Scientist: The target is a tetratricopeptide repeat protein from Ensifer: MRQVLEKLLQDGKDDALLRFTLGSICLQEADFDTALAHVERAIAFDPDYSAAWKLRGAILLKLGRHQEAIQVWREGRTVAERKGDLQAAKEIGVFLKRLERQCLAANGNE

The starting binder is a nanobody: QVQLVESGGGLVQVGGSLRLSCVVSGSVDSDGEMGWYRQAPGKRREMVADILLVDFPSYAGSVKGRFTISRDNAKKTSYLQMNNVKPEDTGVYYCRLDDIRDYWGQGTQVTVSS

A model of the two together, with the target as the first chain:
């Protein structure tokens, strides 16, 4: 699957959906840096792409870049809410709430 | 208290299949990342697969295309479907929940025989 999509990219079929799909596949393969590059391109093509904002935060979390993931998900939730994509906003909110609690605990309150 | 209990381990022939389950009990929000790790004798514990909610599974390169992680949040359970198993898959498999704290199960033995 990944090789087929990368060929489409080489053939000039570059757009938000292709980049999002490649980002998802790279995340699944634990190729997190490549996943991040693809999803950032997806958002550059379509800044209102709620699913791409959700994916970007997940990739940053896998990279251990927790504060960046929080910022991305806060913005992604705002994007989803503005577009009326209430399901995406709810899902991002769950991720965000959990990560914020995790970061509070990691600051040594225990 | 939070407890993670693995089940489904055992003996499996090379090329065979096995399904591991991990049930989370106790007062914990099960929205955290769930995962499976394994440890062979004399080796470090390594990641096999993990999944953030139900949306974002990730796999170690050595198990891609052979193993599948899934979860059922209503049952607070994660699953590892192991297909086409190889001798190098032998080890103790540990369930992990990455919540506010890391929680680990006690482990279940998987032995792949020829």

Where is the site?

Colleague: It is almost entirely helical. Nonpolar target residues such as Leu27, Ala58, Leu61, Trp73 and Phe95 lie among charged ones, including Glu29, Lys54, Lys62 and Arg98. However plausible, the structures and binding effects here are all computed, not measured. Numbering runs sequentially along each chain, without an antibody scheme.

Scientist: The first trial is L53V, in the binder's CDR2 loop. What does Leu53 touch?

Colleague: That is unknown, because the starting design cannot be placed reliably on the target. Predicted binding is reduced, and the start remains the incumbent, our best design so far. The valine variant has no dependable placement either, so contacts cannot explain the loss.

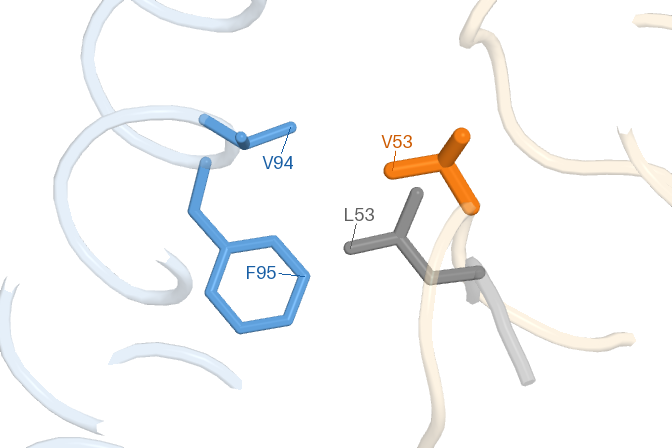
L53V is shown with the old side chain in gray, the new one in orange, and target Val94 and Phe95 in blue. These views use one predicted model apiece and draw its polar contacts as dashes; the description keeps to bonds found in a majority of the models.

Scientist: What about D55E in CDR2, where Asp55 likewise has no known partners?

Colleague: Predicted binding is improved, and this becomes the incumbent. The binder now has a credible pose, with Glu55 forming a salt bridge to target Lys54. Glutamate keeps the charge and adds a methylene, which probably gives it the necessary reach.

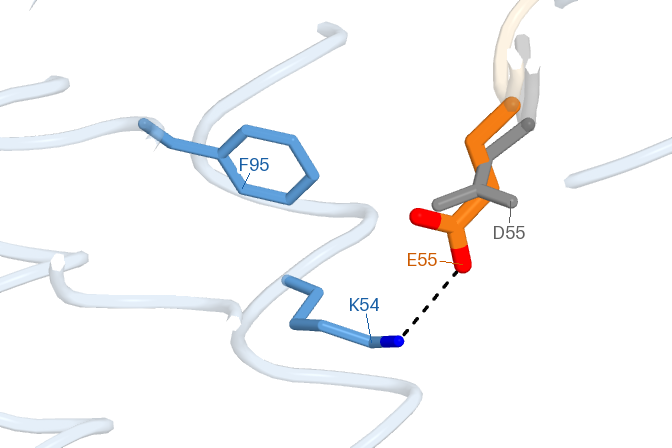
D55E is shown with target Lys54 and Phe95.

Scientist: And the neighboring replacement, F56N?

Colleague: Binder Phe56 rests against target Leu27, Lys54, Leu55 and Ala58. The replacement is predicted to be severely damaging, so phenylalanine stays. The variant loses its reliable placement, presumably because a small polar amide cannot cover that largely nonpolar patch.

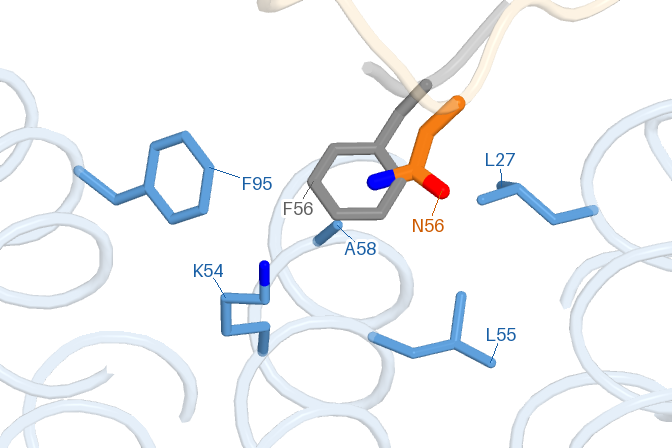
F56N is overlaid on the earlier pose, with target Leu27, Lys54, Leu55, Ala58 and Phe95.

Scientist: What does V54G do, also in CDR2?

Colleague: Binder Val54 makes no consistent contact with the target. The variant is a better predicted binder and becomes the incumbent. Gly54 has no regular partner either, so contacts don't explain the gain. Glycine may let the loop adopt a backbone shape that valine resists.

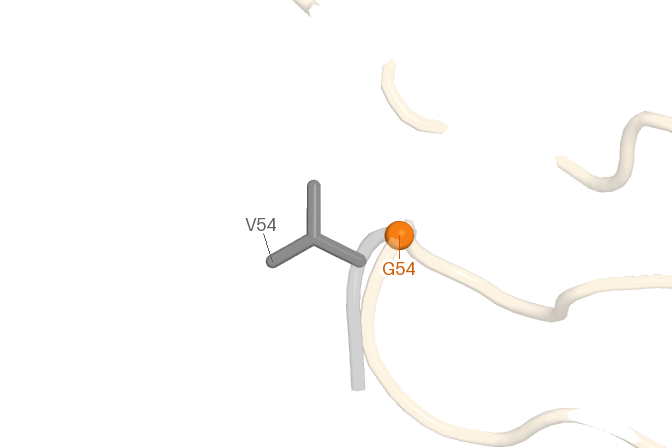
V54G is shown with no target residue near enough to draw.

Scientist: How does L52W fare in the same loop?

Colleague: Binder Leu52 sits against target Ala58 and Leu61. Predicted binding is weaker, and leucine is kept. Trp52 contacts target Leu61, Trp73, Phe95 and Arg98, but binder Glu55 loses its bridge to target Lys54, and binder Asp99 its backbone hydrogen bond to target Gln102. The bulky ring seems to find room at the expense of other interactions.

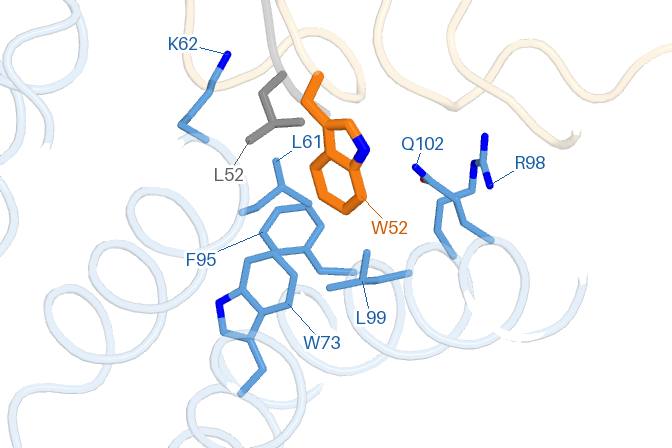
L52W is shown among target Leu61, Lys62, Trp73, Phe95, Arg98 and Gln102.

Scientist: Suppose F56R replaces the ring lying on target Leu27, Lys54, Leu55 and Ala58?

Colleague: That gives a far poorer predicted binder, and the incumbent stands. No trustworthy pose emerges. Arginine would bring a positive charge onto a nonpolar patch beside target Lys54, which is probably costly.

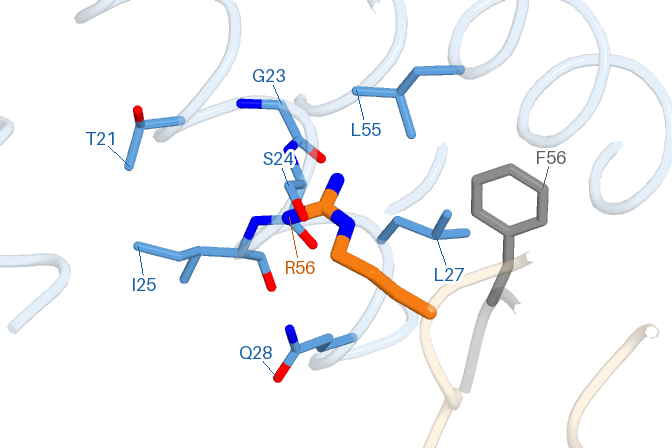
F56R is overlaid on the earlier pose, near target Ser24, Leu27, Gln28 and Leu55.

Scientist: What happens with R101T, in CDR3?

Colleague: Binder Arg101 has no lasting contact with the target. Predicted binding is essentially unchanged, and the replacement is not carried forward. Thr101 finds no steady partner either. Nearby, binder Asp99 trades its backbone hydrogen bond to target Gln102 for another hydrogen bond to that residue, and binder Ile100 settles against target Ala105. These shifts apparently have little net effect.

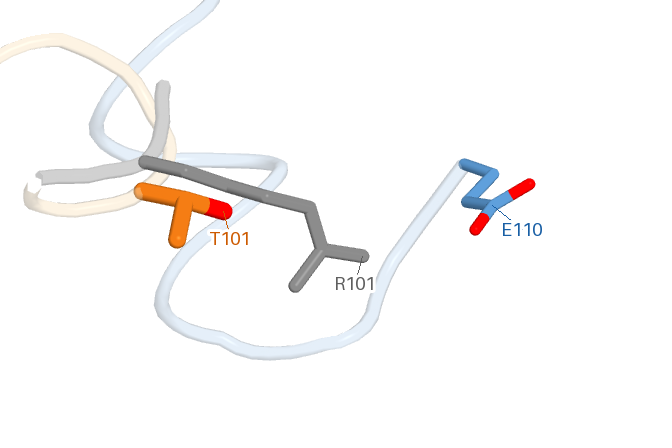
R101T is shown with target Glu110.

Scientist: The next trial combines E33D in CDR1 with P57I in CDR2. What do the old residues touch?

Colleague: Binder Glu33 forms a salt bridge with target Lys62, while binder Pro57 grazes target Leu27 and Gln28. Predicted binding is greatly improved, and both replacements enter the incumbent.

Asp33 pairs with target Arg98 instead, and Ile57 only brushes target Leu27, Gln28 and Lys62. Target Arg98 gains a backbone hydrogen bond with binder Asp31 and loses its salt bridge with binder Asp99. Target Lys62 gains hydrogen bonds with the binder's Ser58 and Phe56 backbone. Both basic side chains may be better accommodated this way, but neither replacement is tested alone, so neither can take the credit.

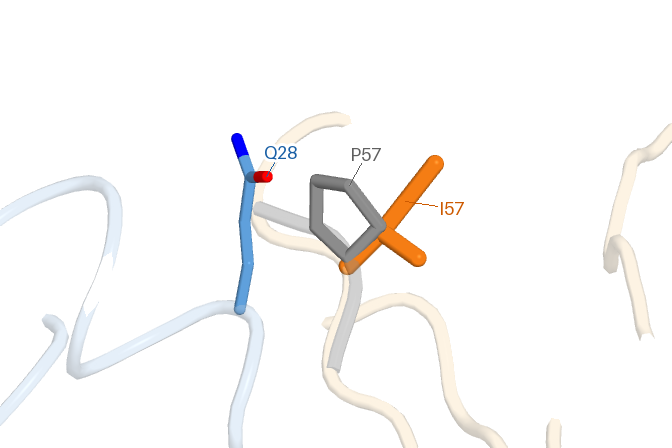
P57I is shown with target Gln28.

Scientist: What about I100L, in CDR3?

Colleague: Binder Ile100 lightly touches target Arg101 and Ala105. The replacement is predicted to be tolerated, with no clear gain, so isoleucine stays. Leu100 leans on target Arg101, and these similar nonpolar side chains appear to serve about equally.

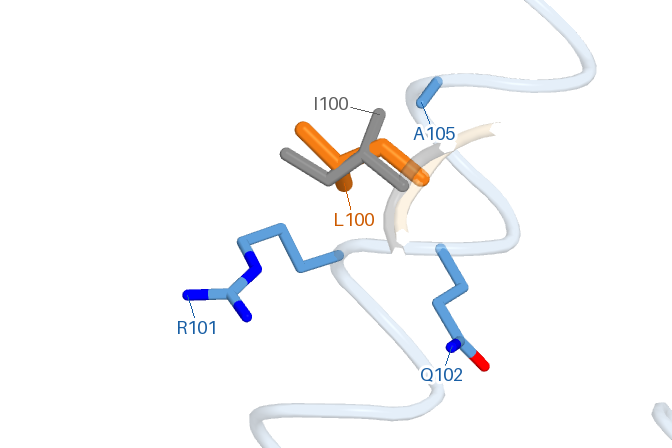
I100L is shown with target Arg101, Gln102 and Ala105.

Scientist: For F56T, what is the phenylalanine doing in the current incumbent?

Colleague: It nestles against target Lys54, Leu55, Ala58 and Phe95, while its backbone hydrogen-bonds to target Lys62. With threonine, predicted binding is much weaker, and the incumbent holds. The variant cannot be positioned with confidence. A short, branched, partly polar side chain likely leaves too much of the patch uncovered.

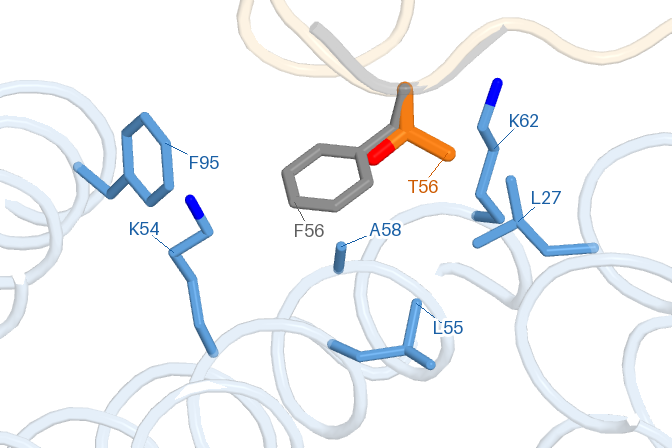
F56T is overlaid on the earlier pose, with target Leu27, Lys54, Leu55, Ala58, Lys62 and Phe95.

Scientist: And S30E, in CDR1?

Colleague: Binder Ser30 has no persistent target partner. The variant is about level by the score and is not adopted. Glu30 also makes no stable contact, so the added charge probably faces solvent.

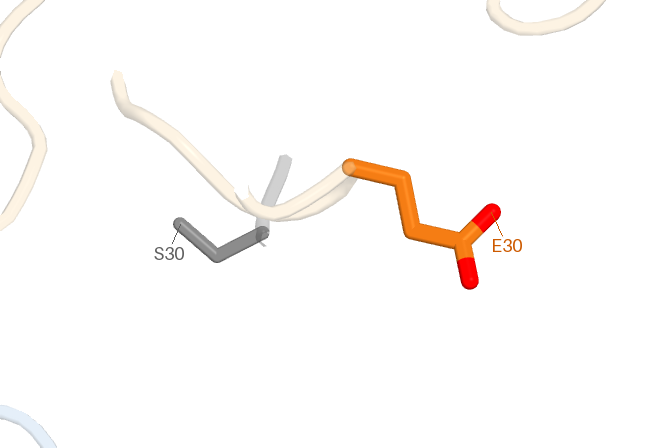
S30E is shown with the old binder overlaid on the new pose and no target residue near enough to draw.

Scientist: What does F56M do where the ring meets target Lys54, Leu55, Ala58 and Phe95?

Colleague: Predicted binding is sharply reduced, so Phe56 remains. The variant has no convincing pose. Since methionine is nonpolar and fairly large, hydrophobicity alone seems insufficient, and the flat, rigid ring probably matters.

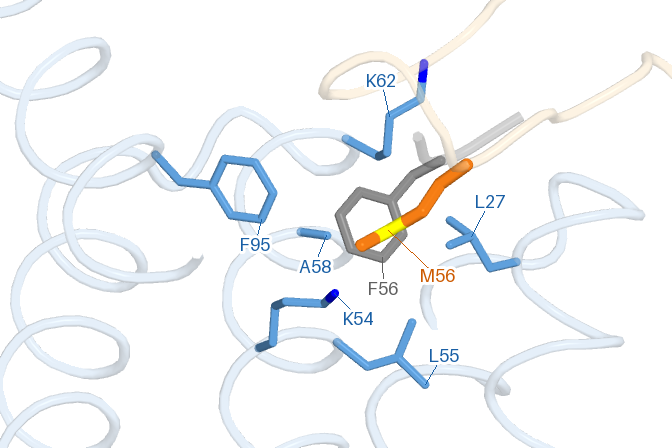
F56M is shown with target Leu27, Lys54, Leu55, Ala58, Lys62 and Phe95.

Scientist: How about D50I, in CDR2?

Colleague: Binder Asp50 makes a salt bridge with target Lys62. The variant is far inferior by the score and is set aside. Its placement becomes uncertain. Isoleucine offers the lysine neither charge nor a side-chain hydrogen bond, which suggests that the bridge helps anchor the binder.

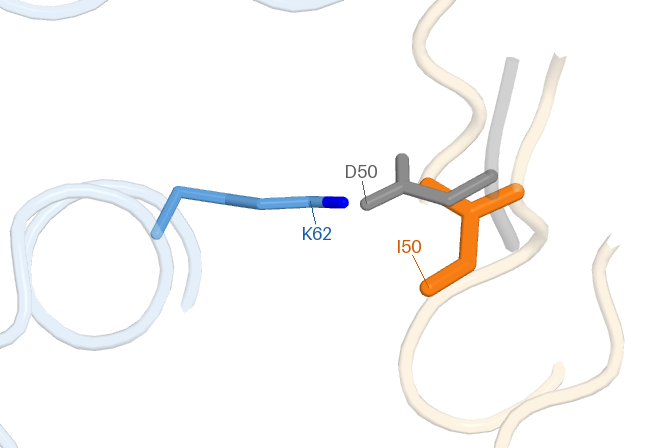
D50I is shown with target Lys62.

Scientist: And D50Y, replacing that same partner of target Lys62?

Colleague: It too is a much poorer predicted binder, so aspartate stays. Tyr50 lies against the lysine, but the salt bridge is gone, as are the lysine's hydrogen bonds with binder Phe56 and Ser58. A new backbone hydrogen bond from binder Asp98 to target Arg98 does not compensate. Both replacements suggest that a negative charge here holds the lysine in place.

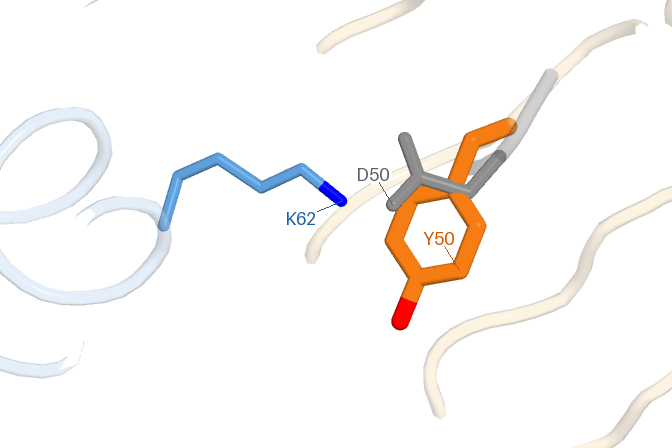
D50Y is shown with target Lys62.

Scientist: What follows from E55S?

Colleague: Binder Glu55 bridges to target Lys54, though it also lies near the like-charged target Glu91. Predicted binding is reduced, and glutamate is retained. Ser55 merely skims target Phe95. The bridge apparently outweighs any repulsion, and the earlier aspartate comparison suggests that length matters along with charge.

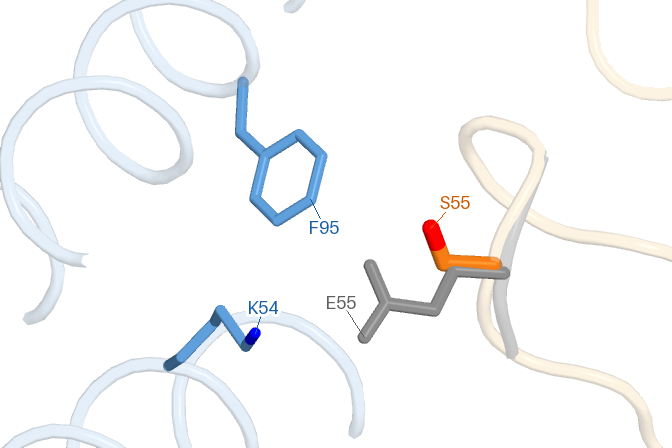
E55S is shown with target Lys54 and Phe95.

Scientist: What about F56W, at the contact with target Lys54, Leu55, Ala58 and Phe95?

Colleague: Predicted binding is weaker, though the drop is smaller than for the other replacements here, and the incumbent stays. Trp56 keeps the backbone hydrogen bond to target Lys62 and most of the packing, but exchanges target Leu55 for Leu27. An aromatic ring seems to preserve the pose, with the larger indole fitting less well.

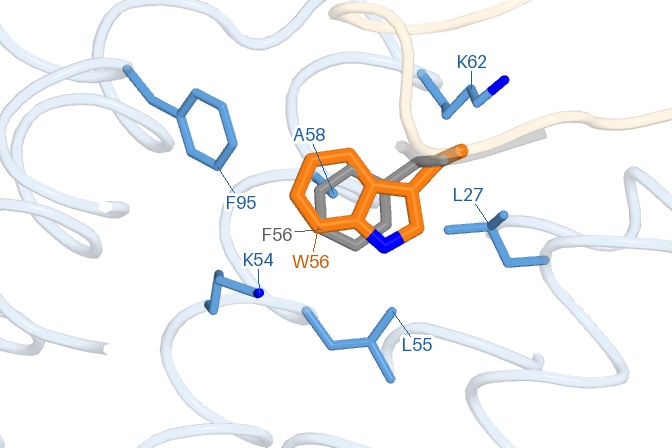
F56W is shown with target Leu27, Lys54, Leu55, Ala58, Lys62 and Phe95.

Scientist: Which design is best overall?

Colleague: The one carrying E33D, V54G, D55E and P57I: QVQLVESGGGLVQVGGSLRLSCVVSGSVDSDGDMGWYRQAPGKRREMVADILLGEFISYAGSVKGRFTISRDNAKKTSYLQMNNVKPEDTGVYYCRLDDIRDYWGQGTQVTVSS

Its predicted binding is far stronger than the start's, although confidence in the modelled interface is only moderate.

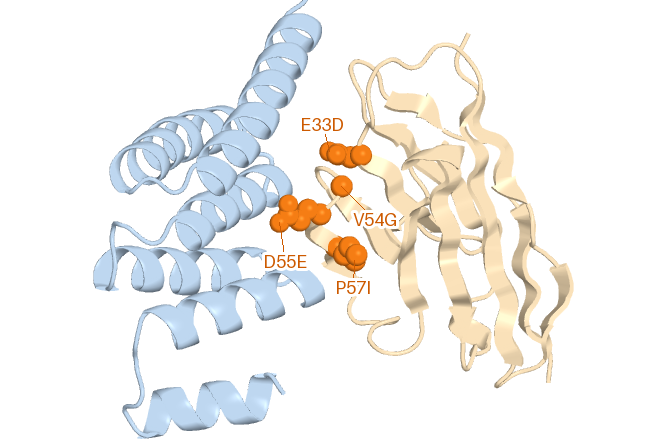
The whole final complex is shown with the target in pale blue, the binder in pale orange, and side chains that differ from the start as orange spheres.

Scientist: So what does this target want from a binder?

Colleague: The predictions favor a nonpolar CDR2 core bordered by acidic residues. Binder Phe56 covers the patch around target Leu55, Ala58 and Phe95. Binder Leu52 meets target Ala58, Leu61 and Lys62, while binder Leu53 meets target Leu61, Trp73, Phe95 and Arg98. Around them, binder Asp50, Glu55 and Asp33 pair with target Lys62, Lys54 and Arg98, respectively. Glycine is favored over valine at binder position 54, and Asp33 and Ile57 are supported only as a pair.

Further contacts come from positions left untested. Binder Asp31, Ser58, Tyr59 and Asp99 supply hydrogen bonds, and framework Lys64 forms a salt bridge with target Glu29.

The predictions argue most strongly against losing the aromatic ring at binder position 56 or the acid at 50. They also disfavor tryptophan at 52 or 56, valine at 53, and shorter side chains at 55. The replacements tried at 30, 100 and 101 make little difference. What they reward is closely fitting nonpolar side chains, with acids placed to reach the target's positive charges.